# Editing a nanobody against the KH-like domain of Der

The target is the KH-like domain of Der from Chlorobaculum tepidum, a bacterial GTPase involved in ribosome assembly.

Target sequence: QKISTSNLNRFLQETLTMRHPATKSGKELKIKYMTQIDSDHPVFAFFCNDPELLENNFRRFLEKRLRESFDFAGIPITMRFLRK

The binder is a nanobody of 125 residues, starting from this sequence: EVQLVESGGGLVQPGGSLRLSCAASRFDAIGYYMYWVRQAPGKGLEWVSEIVLLVDKTKYPDSVKGRFTISRDNAKNTLYLQMNSLRPEDTAVYYCAARSLMKPPTYNPELFDYRGQGTLVTVSS

A model of the two together, with the target as the first chain:
Amino acid sequence: QKISTSNLNRFLQETLTMRHPATKSGKELKIKYMTQIDSDHPVFAFFCNDPELLENNFRRFLEKRLRESFDFAGIPITMRFLRK
Amino acid sequence: EVQLVESGGGLVQPGGSLRLSCAASRFDAIGYYMYWVRQAPGKGLEWVSEIVLLVDKTKYPDSVKGRFTISRDNAKNTLYLQMNSLRPEDTAVYYCAARSLMKPPTYNPELFDYRGQGTLVTVSS
Repeated sequence: QKISTSNLNRFLQETLTMRHPATKSGKELKIKYMTQIDSDHPVFAFFCNDPELLENNFRRFLEKRLRESFDFAGIPITMRFLRK
Repeated sequence: EVQLVESGGGLVQPGGSLRLSCAASRFDAIGYYMYWVRQAPGKGLEWVSEIVLLVDKTKYPDSVKGRFTISRDNAKNTLYLQMNSLRPEDTAVYYCAARSLMKPPTYNPELFDYRGQGTLVTVSS
């Protein structure tokens, strides 16, 4: 049910190695950490240097990877990106 | 500097109500577990409410469940504790506290990242 923070951050590092997020501004988006927040459905918090740099295509890629890696097919999930 | 400033404490009769406020400055509370904790005379710190602002989820220990309500006002970056049906054993200094969502959840107040100066609530006739 709940994925350990250790497993989530391993997933995060593997995913960022596969594809680095591109930005329009030339400033680098750094996604530093993720965790699952206790809620009535899966909610994932990602901590990054500047959430406004996140492009929709990378968000969709990250969501697809998350569903594939942890078997969330057909389950609503929420991803929130927070400044750190 | 991160600051948490509590207010609204005072003297209240048993059965009465009181609302505490916690003004947060210089940090974005959405990335934190936010708490109210209290310390009764001669006792250790005890958590009495938690809100995870990101998902608007609240939790309470049995000792206050149904009597206390934690809430927030996003426009003012202010956290509240509504305390109803107060009892003499609720007498304590009440603190607002925070812990980063980047850390594992805990109810051990010694592991919180920030805590305010406190506000005294006295419940007596």

Numbering is sequential along each chain and follows no antibody scheme. The target site combines strands carrying Y33, T35, V43, F47, R80 and L82 with a loop running from I37 through D38 and S39 to D40, and the terminal K84. It thus mixes hydrophobic surface with charges of both signs.

In the starting design, the binder's CDR2 loop meets this site through L54, V55, K57 and K59, and its CDR3 loop through L101 and M102. Each round makes one edit to the current lead, the best design so far. All structures and outcomes are computed predictions, with no experimental confirmation.

## Round 1: M to R at position 102

The binder's M102 rests against target Y33, F47 and K84, and makes a backbone hydrogen bond to that tyrosine. With arginine in its place, predicted binding is weaker.

R102 keeps the hydrogen bond and the aromatic contacts, but brings a positive charge close to target K84. Repulsion is a likely cost. The starting design remains the current lead.

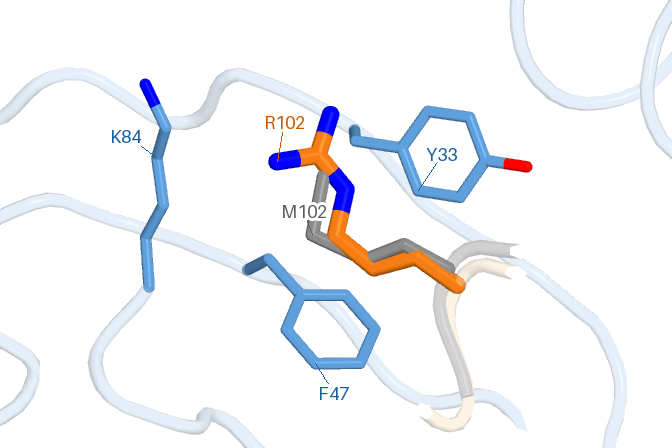
M to R at position 102, with the old side chain in gray, the new one in orange, and target Y33, F47 and K84 in blue. These views use one predicted model apiece and draw its polar contacts as dashes; a bond that most other predictions lack is treated as absent in the text.

## Round 2: M to V at position 102

Valine puts a short, branched side chain where methionine extends across target Y33 and F47 to K84. The result is a predicted loss.

V102 still touches the rings, but the K84 contact and the backbone hydrogen bond are gone. Hydrophobic character alone seems insufficient without methionine's reach.

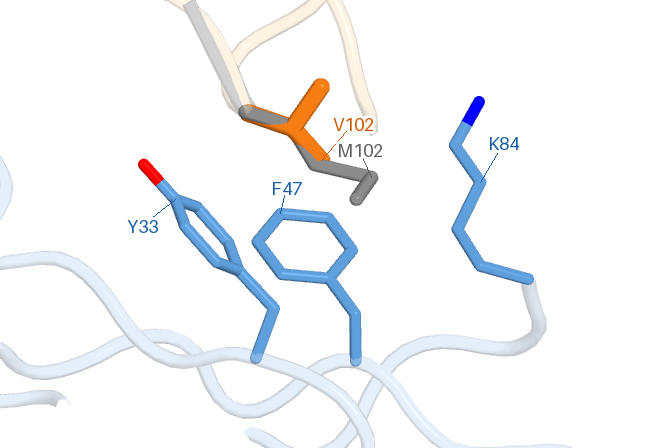
M to V at position 102, beside target Y33, F47 and K84.

## Round 3: K to V at position 57

In CDR2, K57 forms a salt bridge with target D38. Replacing it with the small, nonpolar valine decreases predicted affinity.

V57 only grazes target D38 and S39. The edit apparently gives up a charge pair and supplies almost no packing in return, so lysine stays.

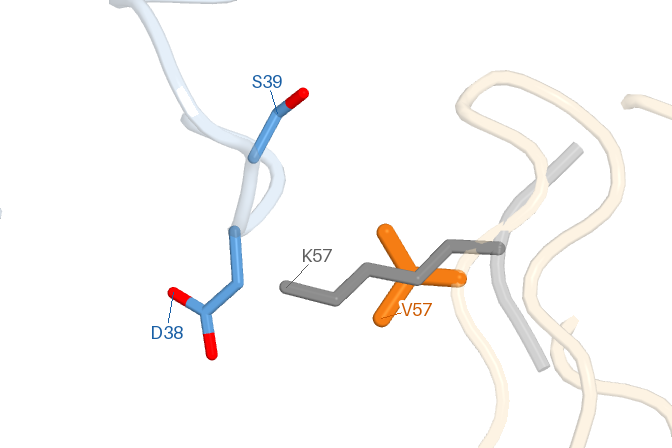
K to V at position 57, with target D38 and S39.

## Round 4: M to F at position 102

This edit places an aromatic ring where M102 meets target Y33, F47 and K84. Predicted binding weakens.

F102 touches the same residues but lacks the backbone hydrogen bond to target Y33. A rigid ring may be unable to fit here while leaving the backbone in its bonding position.

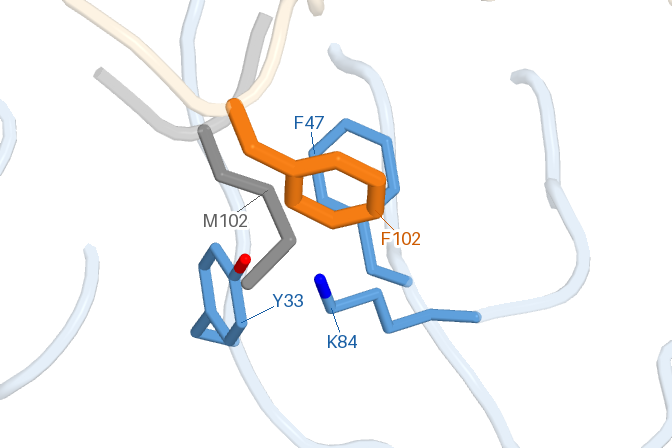
M to F at position 102, near target Y33, F47 and K84.

## Round 5: K to N at position 57

Asparagine, polar but uncharged, replaces the lysine that pairs with target D38. This brings a predicted loss.

N57 makes only marginal contact with D38. Although an amide can hydrogen bond to aspartate, this one is probably too short to make up for the salt bridge.

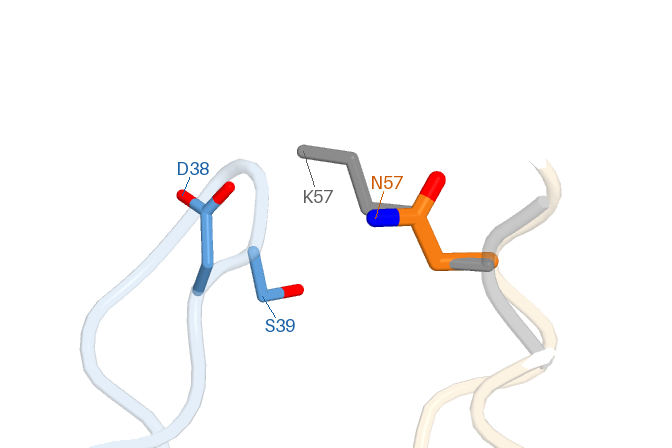
K to N at position 57, alongside target D38 and S39.

## Round 6: L to I at position 101

The binder's L101, in CDR3, lies against target I37. Isoleucine keeps its volume and moves the branch closer to the backbone. Predicted affinity decreases.

I101 retains I37 and also touches target F47, so the contacts do not explain the loss. Branching near the backbone might suit the loop's shape less well.

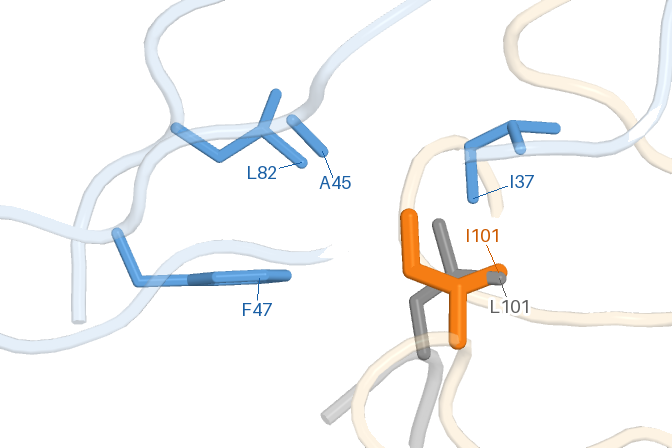
L to I at position 101, among target I37, A45, F47 and L82.

## Round 7: L to E at position 54

In CDR2, L54 nestles against target R80 and L82 and makes a backbone hydrogen bond to R80. Glutamate introduces a negative charge near that arginine. Predicted binding is far weaker.

The variant has no reliably predicted placement, so its contacts cannot be read. Position 54 probably needs nonpolar packing, and a nearby arginine need not repay the cost of stripping water from a carboxylate.

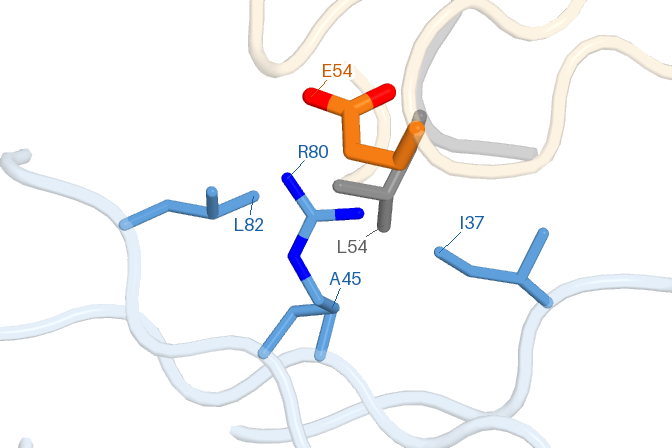
L to E at position 54, with target I37, A45, R80 and L82.

## Round 8: M to L at position 102

Leucine is close in size and hydrophobicity to the methionine that contacts target Y33, F47 and K84. The exchange gives a predicted loss.

L102 preserves that packing but, like phenylalanine, drops the backbone hydrogen bond. Methionine's flexible, unbranched chain may make the two easier to combine.

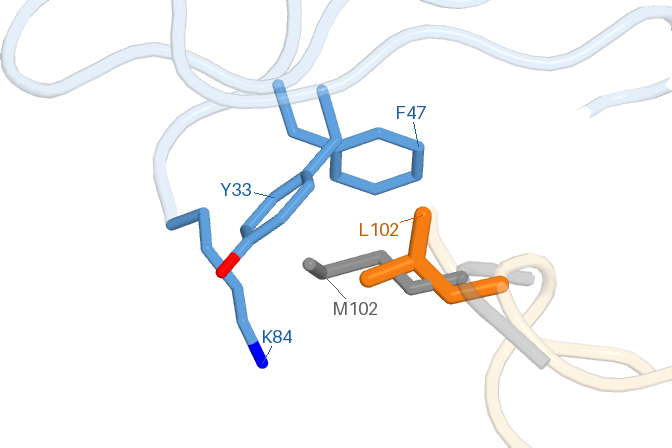
M to L at position 102, next to target Y33, F47 and K84.

## Round 9: L to V at position 101

Valine shortens the CDR3 side chain that leans on target I37. Predicted affinity decreases sharply.

The prediction settles on no trustworthy complex. Valine shares isoleucine's early branch and offers less bulk, which together could account for the larger loss.

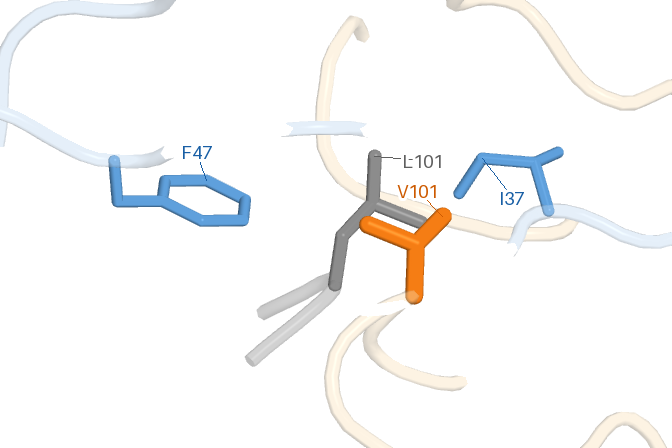
L to V at position 101, with target I37 and F47.

## Round 10: L to F at position 101

Phenylalanine enlarges the same side chain at its contact with target I37. The outcome is a large predicted loss.

F101 reaches target I37, F47 and L82, and the binder's own Y33, in CDR1, gains contact with target I37 and D38. However, binder V55 loses target I37 and S39, and K57 loses its salt bridge. The ring seems to shift the interface at CDR2's expense. The current lead is still the starting design.

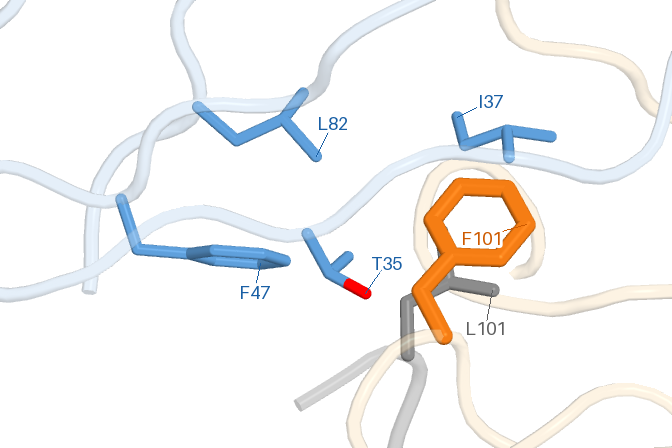
L to F at position 101, amid target T35, I37, F47 and L82.

## Round 11: K to W at position 57

Tryptophan puts a broad, neutral ring in place of the lysine bridged to target D38. Predicted binding is stronger, and this variant becomes the current lead.

W57 lies along target D38, S39 and D40. Binder Y33 now packs against target I37 and D38 and hydrogen bonds to the D38 backbone. Meanwhile, binder K59 loses its salt bridge to D38, and V55 loses contact with target S39. Covering the loop, which valine and asparagine fail to do, appears to combine with the tyrosine's contacts to outweigh the lost charge pairs.

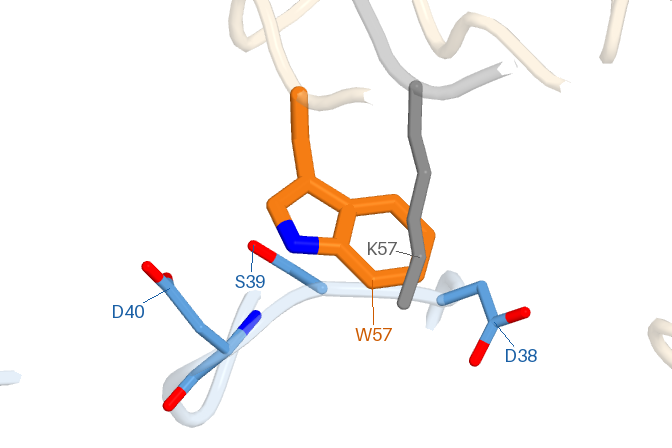
K to W at position 57, with target D38, S39 and D40.

## Round 12: M to Y at position 102

With W57 carried forward, M102 still contacts target Y33, F47 and K84 and keeps its backbone hydrogen bond. Changing it to tyrosine lowers predicted affinity.

Y102 retains all of these interactions, leaving the loss unexplained by contacts. Evidently, preserving the hydrogen bond is not enough to match methionine.

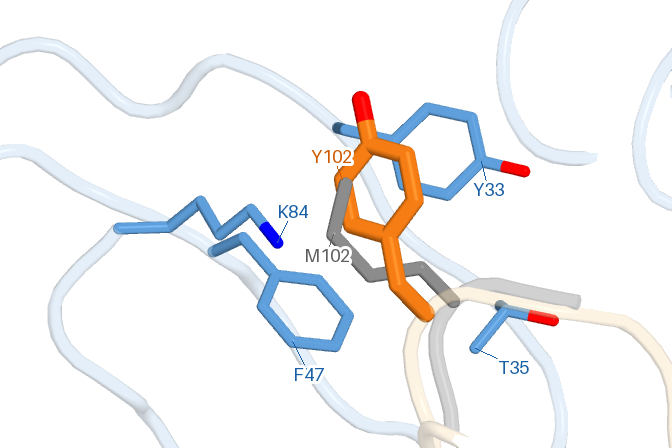
M to Y at position 102, beside target Y33, T35, F47 and K84.

## Round 13: M to Q at position 102

Glutamine offers similar length and a polar tip where methionine meets target Y33, F47 and K84. Predicted binding is weaker.

Q102 hydrogen bonds to target Y33 and rests on both rings, but no longer touches K84. This aromatic surface probably prefers a nonpolar thioether to an amide. M102 stays.

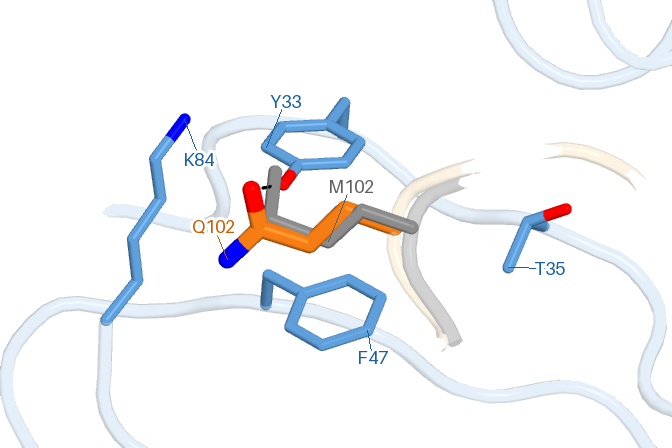
M to Q at position 102, near target Y33, T35, F47 and K84.

## Round 14: Y to F at position 33

The binder's Y33 sits against target I37 and D38 and hydrogen bonds to the D38 backbone. Phenylalanine removes only its hydroxyl. A large predicted loss follows.

No dependable binding arrangement emerges. Because the edit is so small, the result suggests that the hydroxyl's hydrogen bond helps hold the current lead in place.

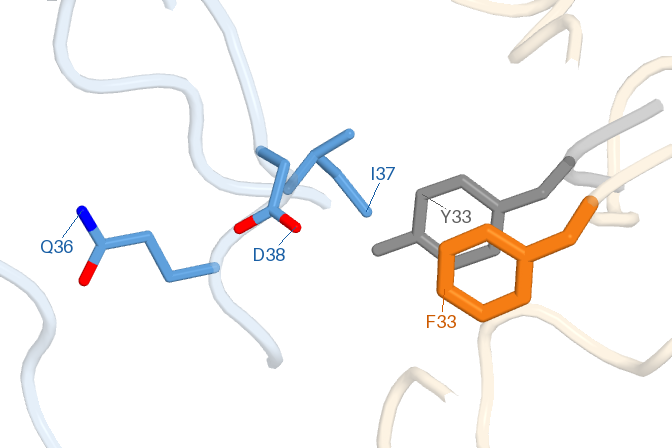
Y to F at binder position 33, with target Q36, I37 and D38.

## Round 15: Y to K at position 33

Lysine brings a positive charge to the spot where the binder's tyrosine meets target I37 and the acidic D38. Predicted affinity falls steeply.

K33 scarcely brushes D38, and binder Y107 in CDR3 loses its own hydrogen bond to that residue. An opposite charge seems a poor substitute for a ring that packs while positioning a hydroxyl.

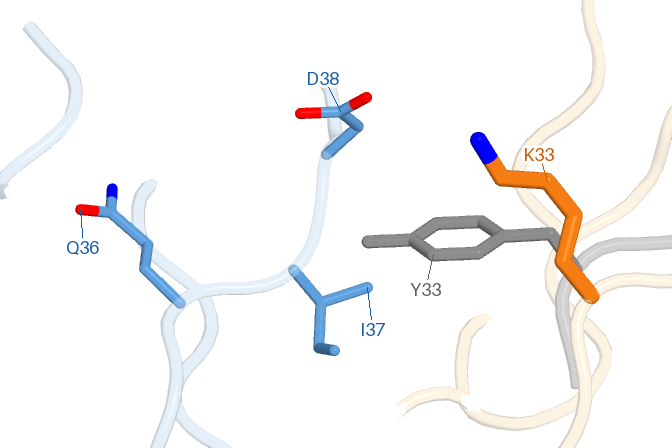
Y to K at binder position 33, alongside target Q36, I37 and D38.

## Round 16: W to S at position 57

Small, polar serine replaces the tryptophan spanning target D38, S39 and D40. Predicted binding is much weaker.

S57 has no consistent contact with the target. Binder K59 regains its salt bridge to D38, but binder Y33 loses its packing and hydrogen bond. This suggests that W57 both covers the loop and helps keep the tyrosine engaged.

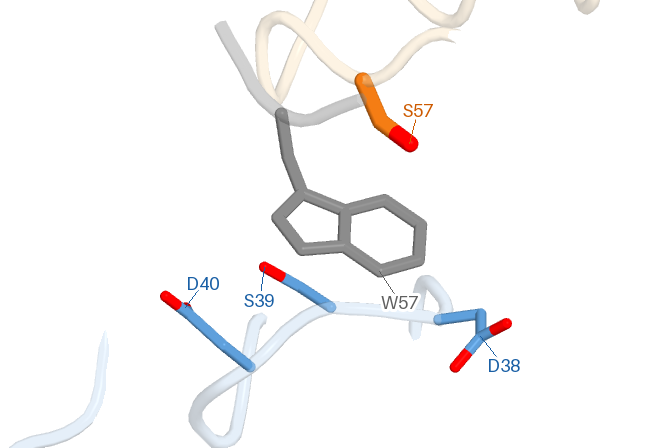
W to S at position 57, beside target D38, S39 and D40.

## Round 17: V to I at position 55

In the current lead, V55 of CDR2 touches target V43. Isoleucine adds a carbon to this side chain. The edit yields a predicted gain, and the current lead now carries I55 with W57.

I55 also rests on V43, while W57 loses its contact with target D40. No new partner explains the gain, though the larger side chain may fill the space beside V43 more snugly.

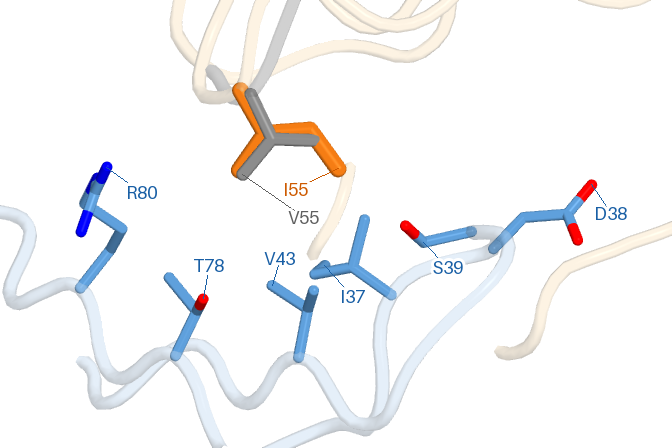
V to I at position 55, among target I37, D38, S39, V43, T78 and R80.

## Round 18: Y to M at position 33

Flexible methionine replaces the binder tyrosine that packs against target I37 and D38 and bonds to the D38 backbone. Predicted affinity decreases greatly.

The variant cannot be placed on the target with confidence. Methionine has neither ring nor hydroxyl, and together with the phenylalanine and lysine results, this points to a need for tyrosine's particular geometry.

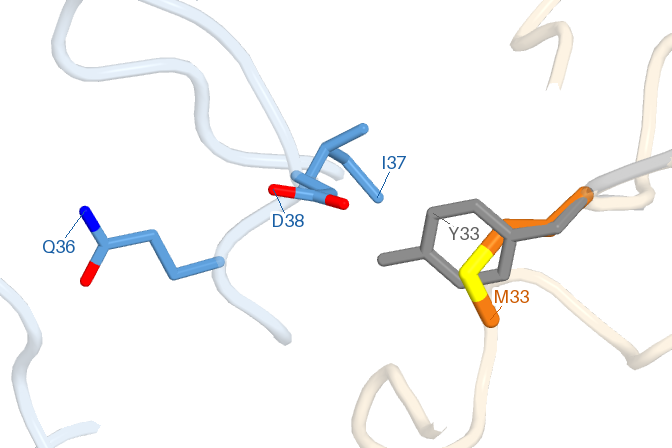
Y to M at binder position 33, overlaid on the earlier design's pose, with target Q36, I37 and D38.

## Round 19: W to Y at position 57

W57 now contacts target D38 and S39, and tyrosine offers a smaller aromatic surface there. Predicted binding is about the same, so the current lead keeps tryptophan.

Y57 lies against target D38, S39 and D40. Either ring appears able to cover this loop.

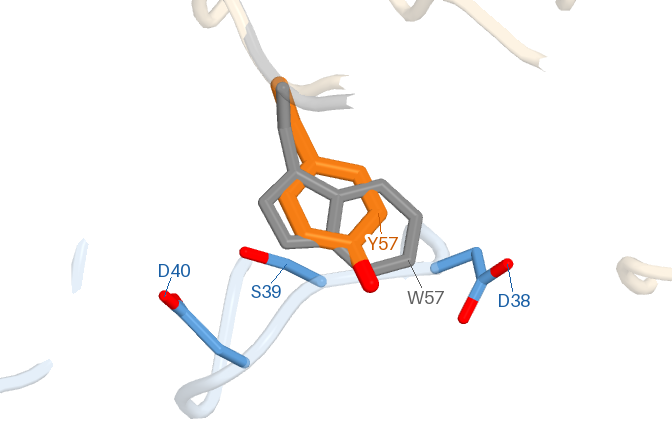
W to Y at position 57, near target D38, S39 and D40.

## The final design: V to I at position 55 and K to W at position 57

The best design carries these two edits. Its predicted binding is far stronger than the starting design's, and its interface is modelled with confidence.

Final sequence: EVQLVESGGGLVQPGGSLRLSCAASRFDAIGYYMYWVRQAPGKGLEWVSEIVLLIDWTKYPDSVKGRFTISRDNAKNTLYLQMNSLRPEDTAVYYCAARSLMKPPTYNPELFDYRGQGTLVTVSS

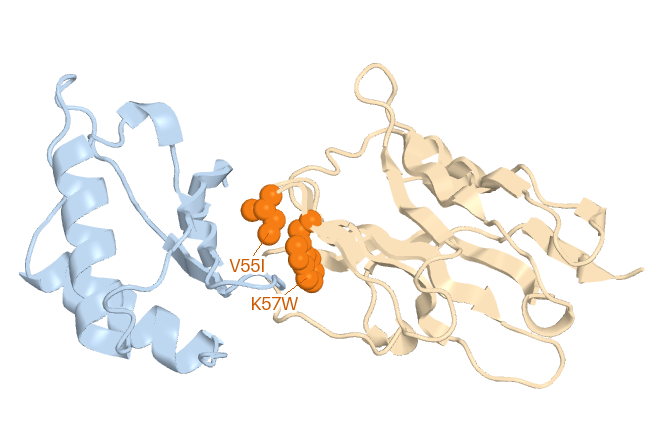
The whole final complex, with the target in pale blue, the binder in pale orange and the changed side chains, I55 and W57, as orange spheres.

## What this target wants from a binder

At the target loop around D38, the predictions favor aromatic packing and hydrogen bonds over the starting salt bridges. That means tryptophan or tyrosine at binder position 57, and tyrosine at binder position 33 to bond with the D38 backbone. Binder Y107 also hydrogen bonds to D38, and P105 touches target K2 and D38, while binder E50 places a like charge near D38. These last three positions are untested.

On the hydrophobic surface, the predictions favor nonpolar side chains of particular shapes: binder L54 against target R80 and L82, I55 against target V43, and M102 across target Y33, F47 and K84. Binder L101 fits against target I37 and, in the final model, makes a backbone hydrogen bond to target T35.

The predictions disfavor small side chains at binder position 57, glutamate at 54, and every replacement tried at 33, 101 and 102. Even conservative edits at those last three positions weaken predicted binding, so fit appears to matter more than added contacts or a nearby opposite charge.